# Nanobody substitutions at the interface with YlbF

The target was the cell fate regulator YlbF (YheA/YmcA/DUF963 family) from *Eubacterium pyruvativorans*.

Target sequence: MNVYEEAHNLKRAIEESEEYRQFHEMQKVIDQDPGTAKMVQEFQQLQMKMQAKQMMGEGPDQEMMQQLQQLSAVLMTNPQTTQYLQNAMRFTLMMSDVVKIIGETVDIGNLMKI

Starting nanobody, numbered sequentially along the chain: QVQLVESGGGLAKPGGSLRLSCVATGTILMFINMGWYRQAPGKDRELVAEIKIDRSTDYADSVKGRFTISRDDAKNAVYLQMSDLKSEDTAVYYCNIEEKFVFNIGGSGYDYWGQGTRVTVSS

Computed backbone of the complex, before any changes:
């Protein structure tokens, strides 16, 4: 059993999954409208800022949470962005499970440090 | 600003039933997982049941076949139907809601916890 062969097999399995395909199909749809694509990018940027604060041990930032919730409400009025975000979450959950399985063997975070 | 209100706890006899309810008030993101945990006196808090945004469920082995978790997204509510209650089910039961972030593959979201509702099973 070769680790690199299995890594490529895992990559192919991810790319053949419904989660991967459905997410990327909706990404193409979102990218056709620059205004919609920009709103999705702003939503992602706010989430990344919230994640960074959480990693630093800080509690929820109420202003950023309110901004995120307001932008989410606007995005959910559009069926295409609603479907995109739902597909993105399904893909995120699948990838989180994959990373967790790999991480049970090794501390990937420590191995990735330079 | 998110508040979780549990209800439905109380005293039950062995073999009896209770239905726990948890309603979230305030502003919640669209991507949430919901669950019930319990803590018996002198023990650590443990997962009882979890229901994810895709409606998939997970149960502790000790409650499989006896407890059923469900959710009502229109009411931001999660329920635990407890049947065939046993004395070891005696605990304070806590509602948990976890907000998940898209593209956060390795991290966690934010957890909200209720104040707890007591369930006592005795003859």
């Amino acid at each position: 059993m070769n680790v690199y062969e299995e890594a490529h097999n895992l990559k192919r399995a991810i790319e053949e999954s419904e989660e991967y395909r459905q997410f990327h199909e909706m990404q193409k749809v979102i990218d056709q409208d620059p205004g919609t694509a920009k709103m999705v990018q702003e939503f992602q940027q706010l989430q990344m800022k919230m994640q960074a604060k959480q990693m630093m041990g800080e509690g929820p930032d109420q202003e950023m949470m309110q901004q995120l919730q307001q932008l989410s409400a606007v995005l959910m009025t559009n069926p295409q962005t609603t479907q995109y975000l739902q597909n993105a979450m399904r893909f995120t959950l699948m990838m989180s499970d994959v990373v967790k399985i790999i991480g049970e063997t090794v501390d990937i975070g420590n191995l990735m440090k330079i | 600003q998110v508040q979780l209100v549990e209800s439905g706890g109380g005293l039950a006899k062995p073999g009896g039933s209770l239905r726990l309810s948890c309603v979230a008030t305030g502003t919640i993101l669209m991507f949430i997982n919901m669950g019930w945990y319990r803590q018996a006196p002198g023990k650590d808090r443990e997962l009882v049941a979890e229901i994810k945004i895709d409606r998939s469920t997970d149960y502790a082995d000790s409650v499989k076949g006896r407890f059923t978790i469900s959710r009502d997204d229109a009411k931001n509510a999660v329920y635990l139907q407890m049947s065939d209650l046993k004395s070891e089910d005696t605990a304070v039961y806590y509602c948990n809601i976890e907000e998940k972030f898209v593209f956060n593959i390795g991290g966690s979201g934010y957890d909200y916890w209720g104040q707890g509702t007591r369930v006592t099973v005795s003859s």

All structures and binding effects described here are computed estimates that would have to be confirmed by experiment.

## CDR3 and the target helices

The first candidate combined F103P, G109W, Y110K and Y112F in CDR3. F103 had packed against target F23, Q44 and A88, with a backbone hydrogen bond to T92. G109 had hydrogen-bonded to target Q54, Y110 had rested on target M50, P60 and M65, and Y112 had grazed that same methionine. The set was predicted to be strongly deleterious relative to the starting design, which remained the parent. No reliable binding pose emerged. Removing two packed aromatic rings was a plausible cause, although the individual effects could not be separated.

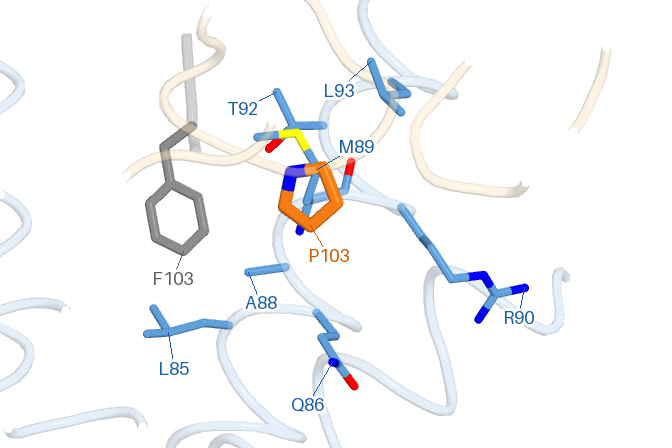
F103P laid onto the parent's pose near target A88, M89 and T92, with the old side chain in gray, the new one in orange and target residues in blue. These views use one predicted model apiece and draw its polar contacts as dashes; some don't hold up in repeat predictions, and the text doesn't count them.

The next candidate carried F31K, F103Q, N104L and Y110T. Besides F103 and Y110, it replaced F31 in CDR1, which lay against target L85, Q86 and M89, and N104, which hydrogen-bonded to target Q51. The predicted effect was again strongly deleterious, and the complex could not be modelled with confidence. Three aromatic residues had become polar or charged, which probably suited this largely nonpolar surface poorly.

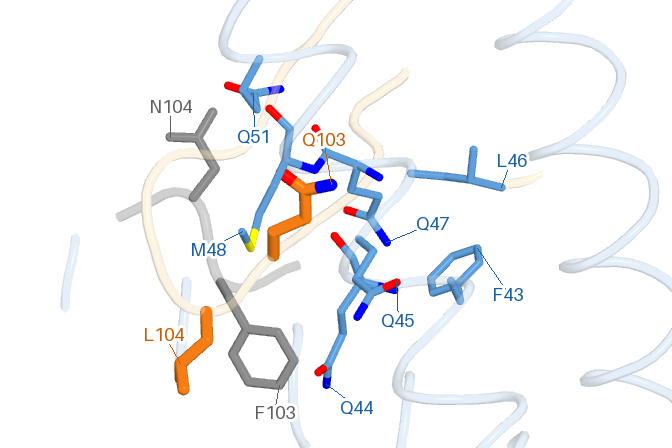
F103Q and N104L laid onto the parent's pose near target F43, Q44, Q47 and Q51.

K100H altered a CDR3 lysine that packed on target M89. It was predicted to be deleterious. Histidine kept that contact, but CDR1 rearranged: binder T27 lost its hold on target Q69, and binder I28 replaced L29 against target L68. The shorter side chain may have seated the loops differently.

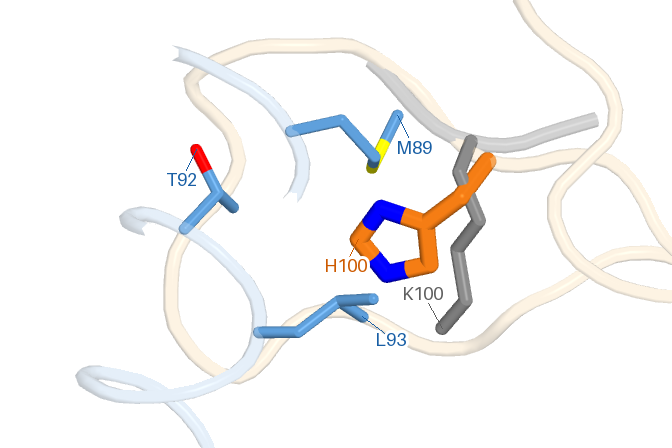
K100H beside target M89, T92 and L93.

F103R changed only the phenylalanine that lay against target F23, Q44 and A88. This substitution alone was predicted to be strongly deleterious, leaving no dependable pose. Arginine would bring a charge into a site that had held a nonpolar ring, and the cost of burying it was a likely explanation.

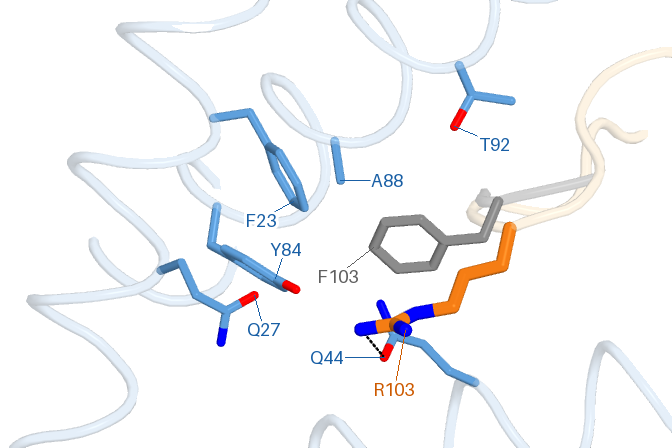
F103R among target F23, Q44, Y84, A88 and T92.

I105W enlarged a CDR3 residue that touched target M95 and V99. The substitution was predicted to be neutral and was not carried forward. Tryptophan packed on target T92 and M95 and made a backbone hydrogen bond to S96, but left V99, while binder T27, L29 and Y110 each lost a contact. The site appeared to have room for a large hydrophobic group, with gains and losses roughly cancelling.

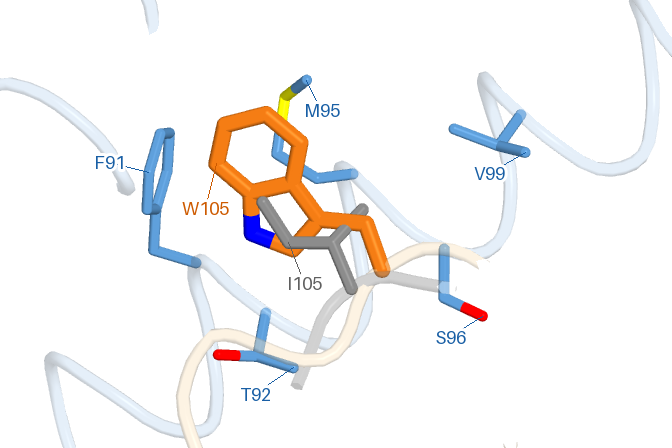
I105W near target T92, M95, S96 and V99.

K100Q placed an amide where the lysine had leaned on target M89. The prediction was deleterious. Glutamine still reached the methionine, while binder L29 moved from target L68 and Q69 toward Q47. As with histidine, a shorter polar residue added no contact of its own and seemed to disturb CDR1.

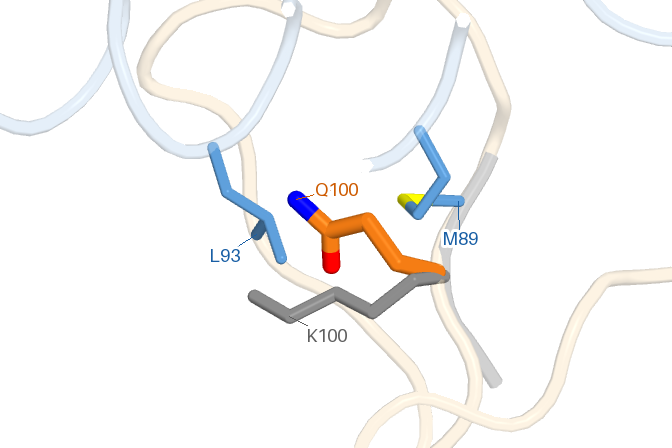
K100Q beside target M89 and L93.

## The patches around target M89 and L68

I53V removed one carbon from a CDR2 residue that packed on target M89 and L93. It was predicted to be beneficial, and this candidate became the parent. Valine kept both contacts. Elsewhere, binder T27, M30 and I105 gained packing on target M65, F43 and T92, respectively, although the hydrogen bond to target Q69 and two packing contacts were lost. The local contacts did not explain the gain, which may have come from a small shift in how the binder sat.

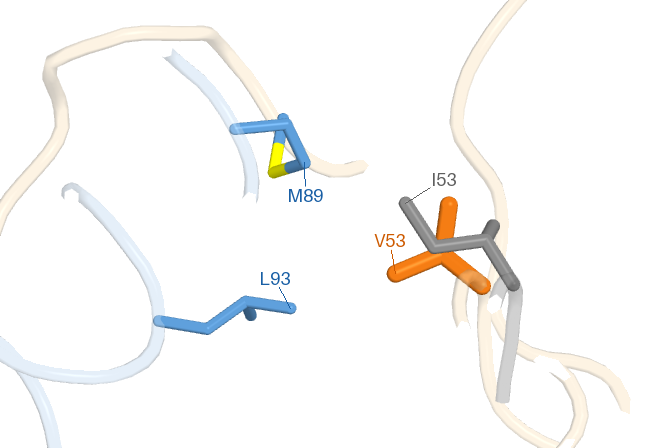
I53V against target M89 and L93.

V102H replaced a CDR3 valine that packed on target A88 and hydrogen-bonded through its backbone to target Q47. Histidine was predicted to be strongly deleterious, and no convincing pose was found. A polar ring was probably a poor match in both shape and chemistry for this nonpolar site.

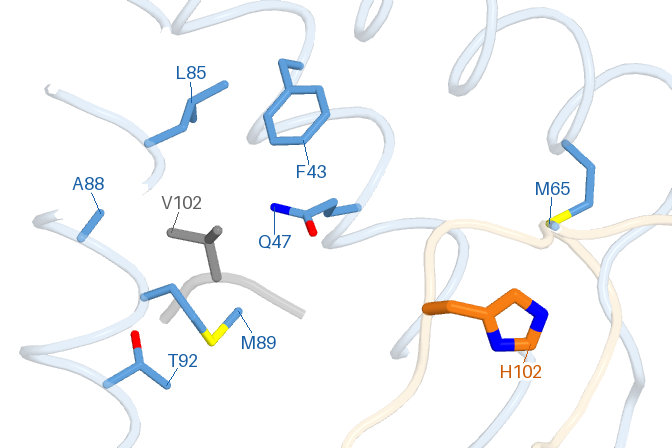
V102H laid onto the parent's pose among target F43, Q47, L85, A88 and M89.

L29M changed a CDR1 leucine that, in this parent, only brushed target M65. The effect was predicted to be deleterious. Methionine found no stable partner, and binder T27 lost its packing on target M65. The more flexible chain may have held the loop less well against the helix.

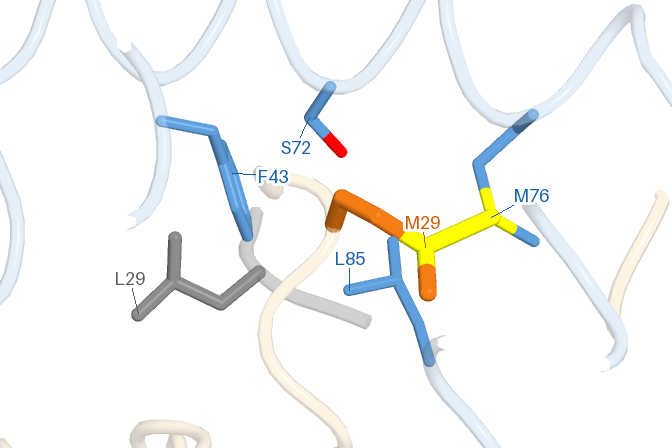
L29M, with the old binder laid onto the new pose, near target F43, S72, M76 and L85.

V102I added one carbon to the valine beside target A88 and Q47. Predicted to be beneficial, it was carried forward with I53V as the new parent. Isoleucine kept the backbone hydrogen bond and packed on target F43, Q44, A88 and M89, apparently filling space that valine had left empty. Binder Y110 also gained a hydrogen bond to the backbone of target G59, while binder I105 lost contact with target T92.

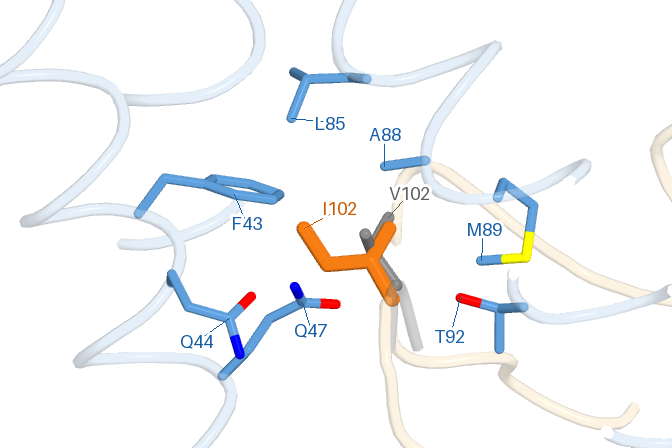
V102I among target F43, Q44, Q47, A88 and M89.

L29M, F101S, F103V and I105K were then introduced together. In this parent L29 packed on target M50, M65 and L68, and F101 on target Q47 and Q51. F103 lay on target F23 and A88, and I105 on target M95 and V99. The combination was predicted to be strongly deleterious and could not be placed reliably on the target. The loss of two rings and a new charge at a nonpolar contact could each have contributed.

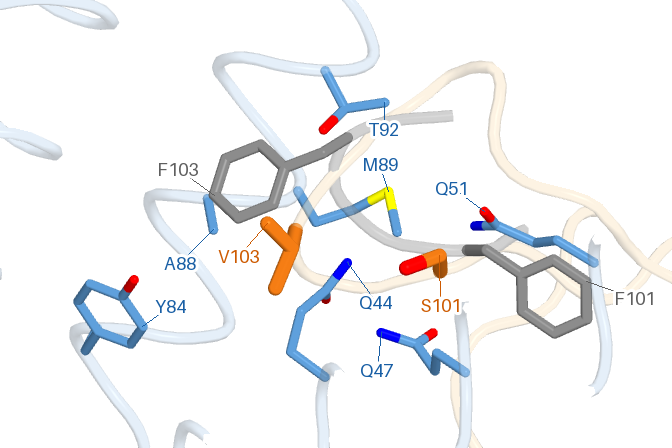
F103V and F101S laid onto the parent's pose near target Q47, Q51, A88 and T92.

L29I exchanged the leucine on target M50, M65 and L68 for its isomer. A deleterious effect was predicted. Isoleucine retained only target L68, suggesting that a side chain branched nearer the backbone could not span the patch, despite similar size and hydrophobicity.

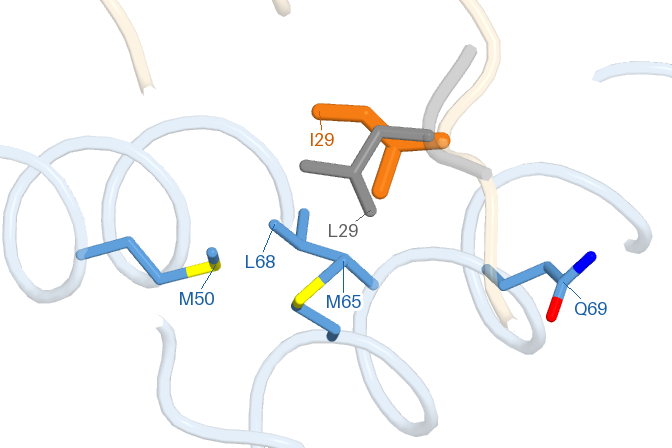
L29I near target M50, M65, L68 and Q69.

## Contacts across the three loops

Another candidate combined T27V, L29Y, K52R and K100F. T27 had packed on target M65 and Q69, L29 on target M50, M65 and L68, and K100 on target M89, while K52 in CDR2 had no lasting contact. The set was predicted to be beneficial, and all four substitutions passed into the new parent.

V27 added target Q66 to its contacts. Y29 packed on target F43, Q47, M65 and L68 and hydrogen-bonded to Q47. R52 lay on target L93 and formed a salt bridge with D97, and F100 covered target M89, T92 and L93. Binder M30 and I102 each gave up one contact. Broader packing and the new polar pairings probably outweighed those losses, but no single substitution could be credited.

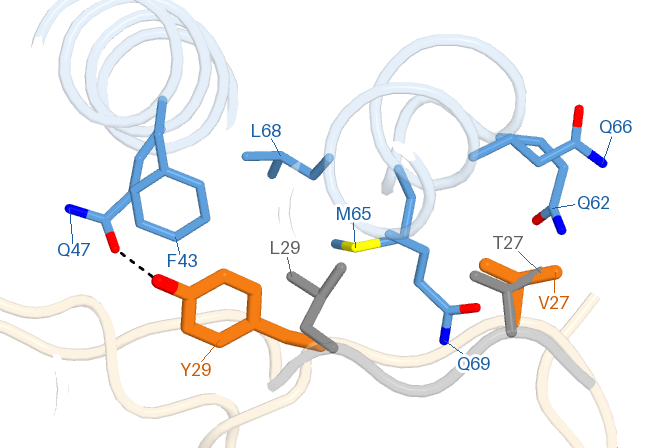
L29Y and T27V near target F43, Q47, M65, Q66, L68 and Q69.

F101V removed a ring that spanned target Q47, M50 and Q51. It was predicted to be deleterious. Valine reached only target Q47, and binder V27 and Y29 also lost contacts, which new packing on target L85 did not appear to offset. The position seemed to need the breadth of a ring as well as its hydrophobicity.

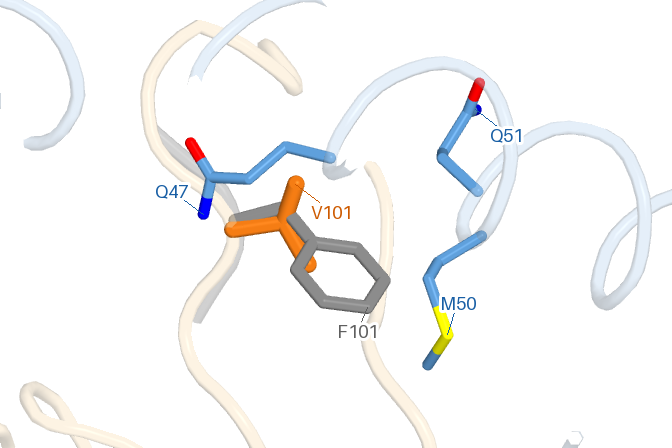
F101V beside target Q47, M50 and Q51.

G109E added an acidic side chain where glycine lay in marginal contact with target Q54. The predicted effect was strongly deleterious. E109 made a backbone hydrogen bond to that glutamine, but binder F101 lost target Q51, I102 lost target F43, and G106 lost its hydrogen bond to target S96. These scattered losses suggested that CDR3 relied on the small size or backbone freedom of glycine.

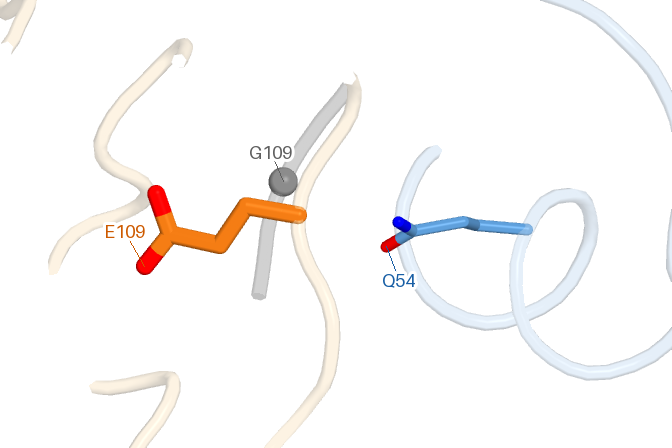
G109E beside target Q54.

Y29N, R52N, F100I and F103L were tested as a group. Y29 had bridged target F43, Q47, M65 and L68, and R52 had paired with target D97. F100 had covered target M89, T92 and L93, and F103 had packed on target F23, Q44 and A88. Together the substitutions were predicted to be strongly deleterious. N29 and I100 made only glancing contacts, and N52 made no steady one. L103 kept the hydrogen bond to target T92 and packed on F23, A88 and F91. The penalty therefore plausibly involved the other three positions, though none was isolated.

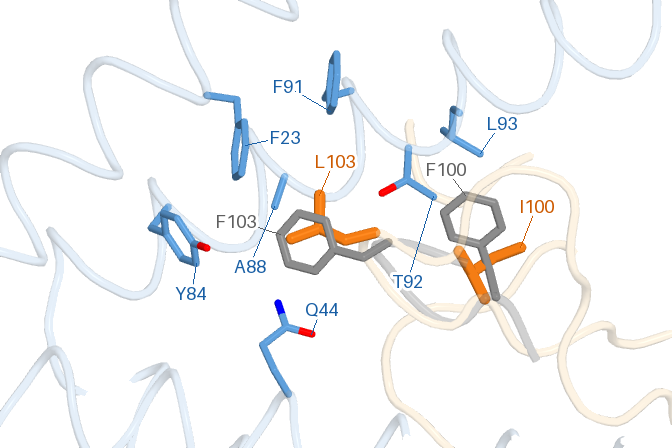
F103L and F100I near target F23, A88, F91, T92 and L93.

I102W enlarged the residue packed among target F43, A88 and M89. Tryptophan was predicted to be strongly deleterious. It kept the backbone hydrogen bond to target Q47 and packed on F43, Q47, L85 and A88, but lost M89. Binder Y29 left target F43, and binder V27 left target M65 and Q66. The indole probably exceeded the available space and displaced CDR1.

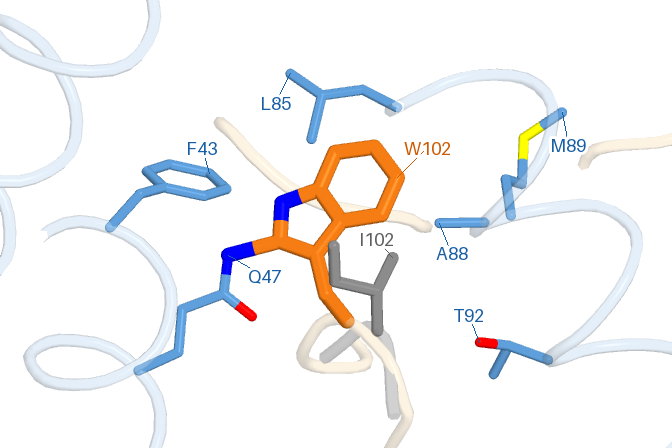
I102W among target F43, Q47, L85, A88 and M89.

R52K, F101N, F103I and I105N together altered the salt bridge to target D97 and the packing on target M50, F23 and M95, respectively. The candidate was predicted to be strongly deleterious, with no credible pose. Two hydrophobic residues had become asparagines and the ring at binder position 103 was gone, which probably removed too much nonpolar contact.

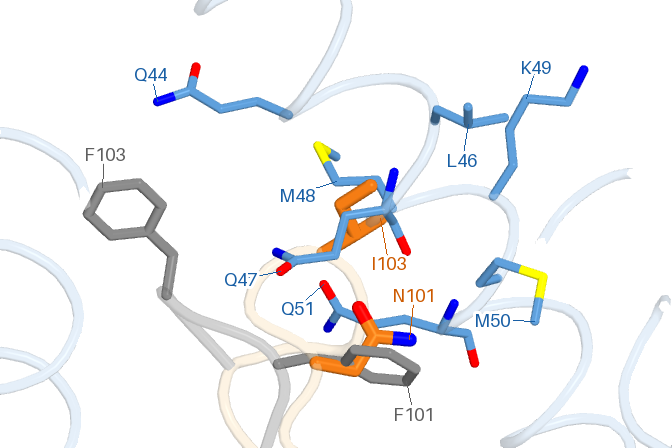
F103I and F101N laid onto the parent's pose near target Q44, Q47, M50 and Q51.

## The interface as a whole

The best design carried T27V, L29Y, K52R, I53V, K100F and V102I. It was predicted to be a large improvement on the start, although its modelled interface was only moderately confident.

Final sequence: QVQLVESGGGLAKPGGSLRLSCVATGVIYMFINMGWYRQAPGKDRELVAEIRVDRSTDYADSVKGRFTISRDDAKNAVYLQMSDLKSEDTAVYYCNIEEFFIFNIGGSGYDYWGQGTRVTVSS

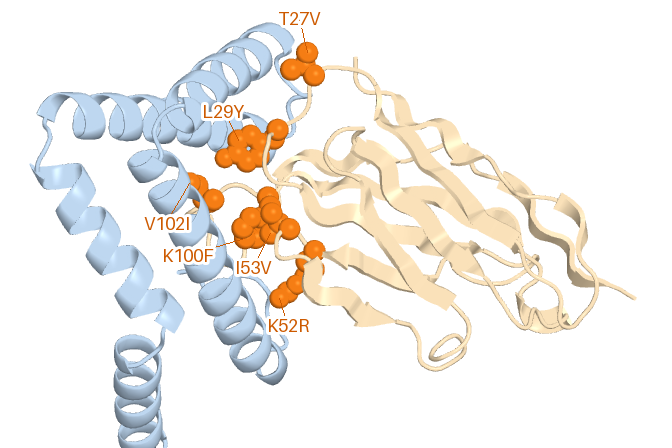
The whole final complex, with the target in pale blue, the binder in pale orange and side chains that differ from the start as orange spheres.

The predictions favored a hydrophobic CDR3 laid across the target's helices and secured by backbone hydrogen bonds to target Q47, T92 and S96. Phenylalanine was preferred at binder 101, over target M50, and at 103, against target F23 and A88. Between them, position 102 called for a medium-sized aliphatic residue, with isoleucine ahead of valine and far ahead of histidine or tryptophan. Position 105 accepted either isoleucine or tryptophan on target M95, and glycine was favored at 109. Y110 covered target M50 and the loop at G59 and P60 in the best design, but was never varied alone.

Around this core, valine was favored at binder 53 on target M89 and L93. V27, Y29, R52 and F100 were supported as a set, supplying packing around target M65 and M89, a hydrogen bond to target Q47 and a salt bridge to target D97. The predictions argued against charge at binder 103, short polar residues at 100, a small side chain at 101, methionine or isoleucine at 29, glutamate at 109, and the removal of several aromatic contacts at once.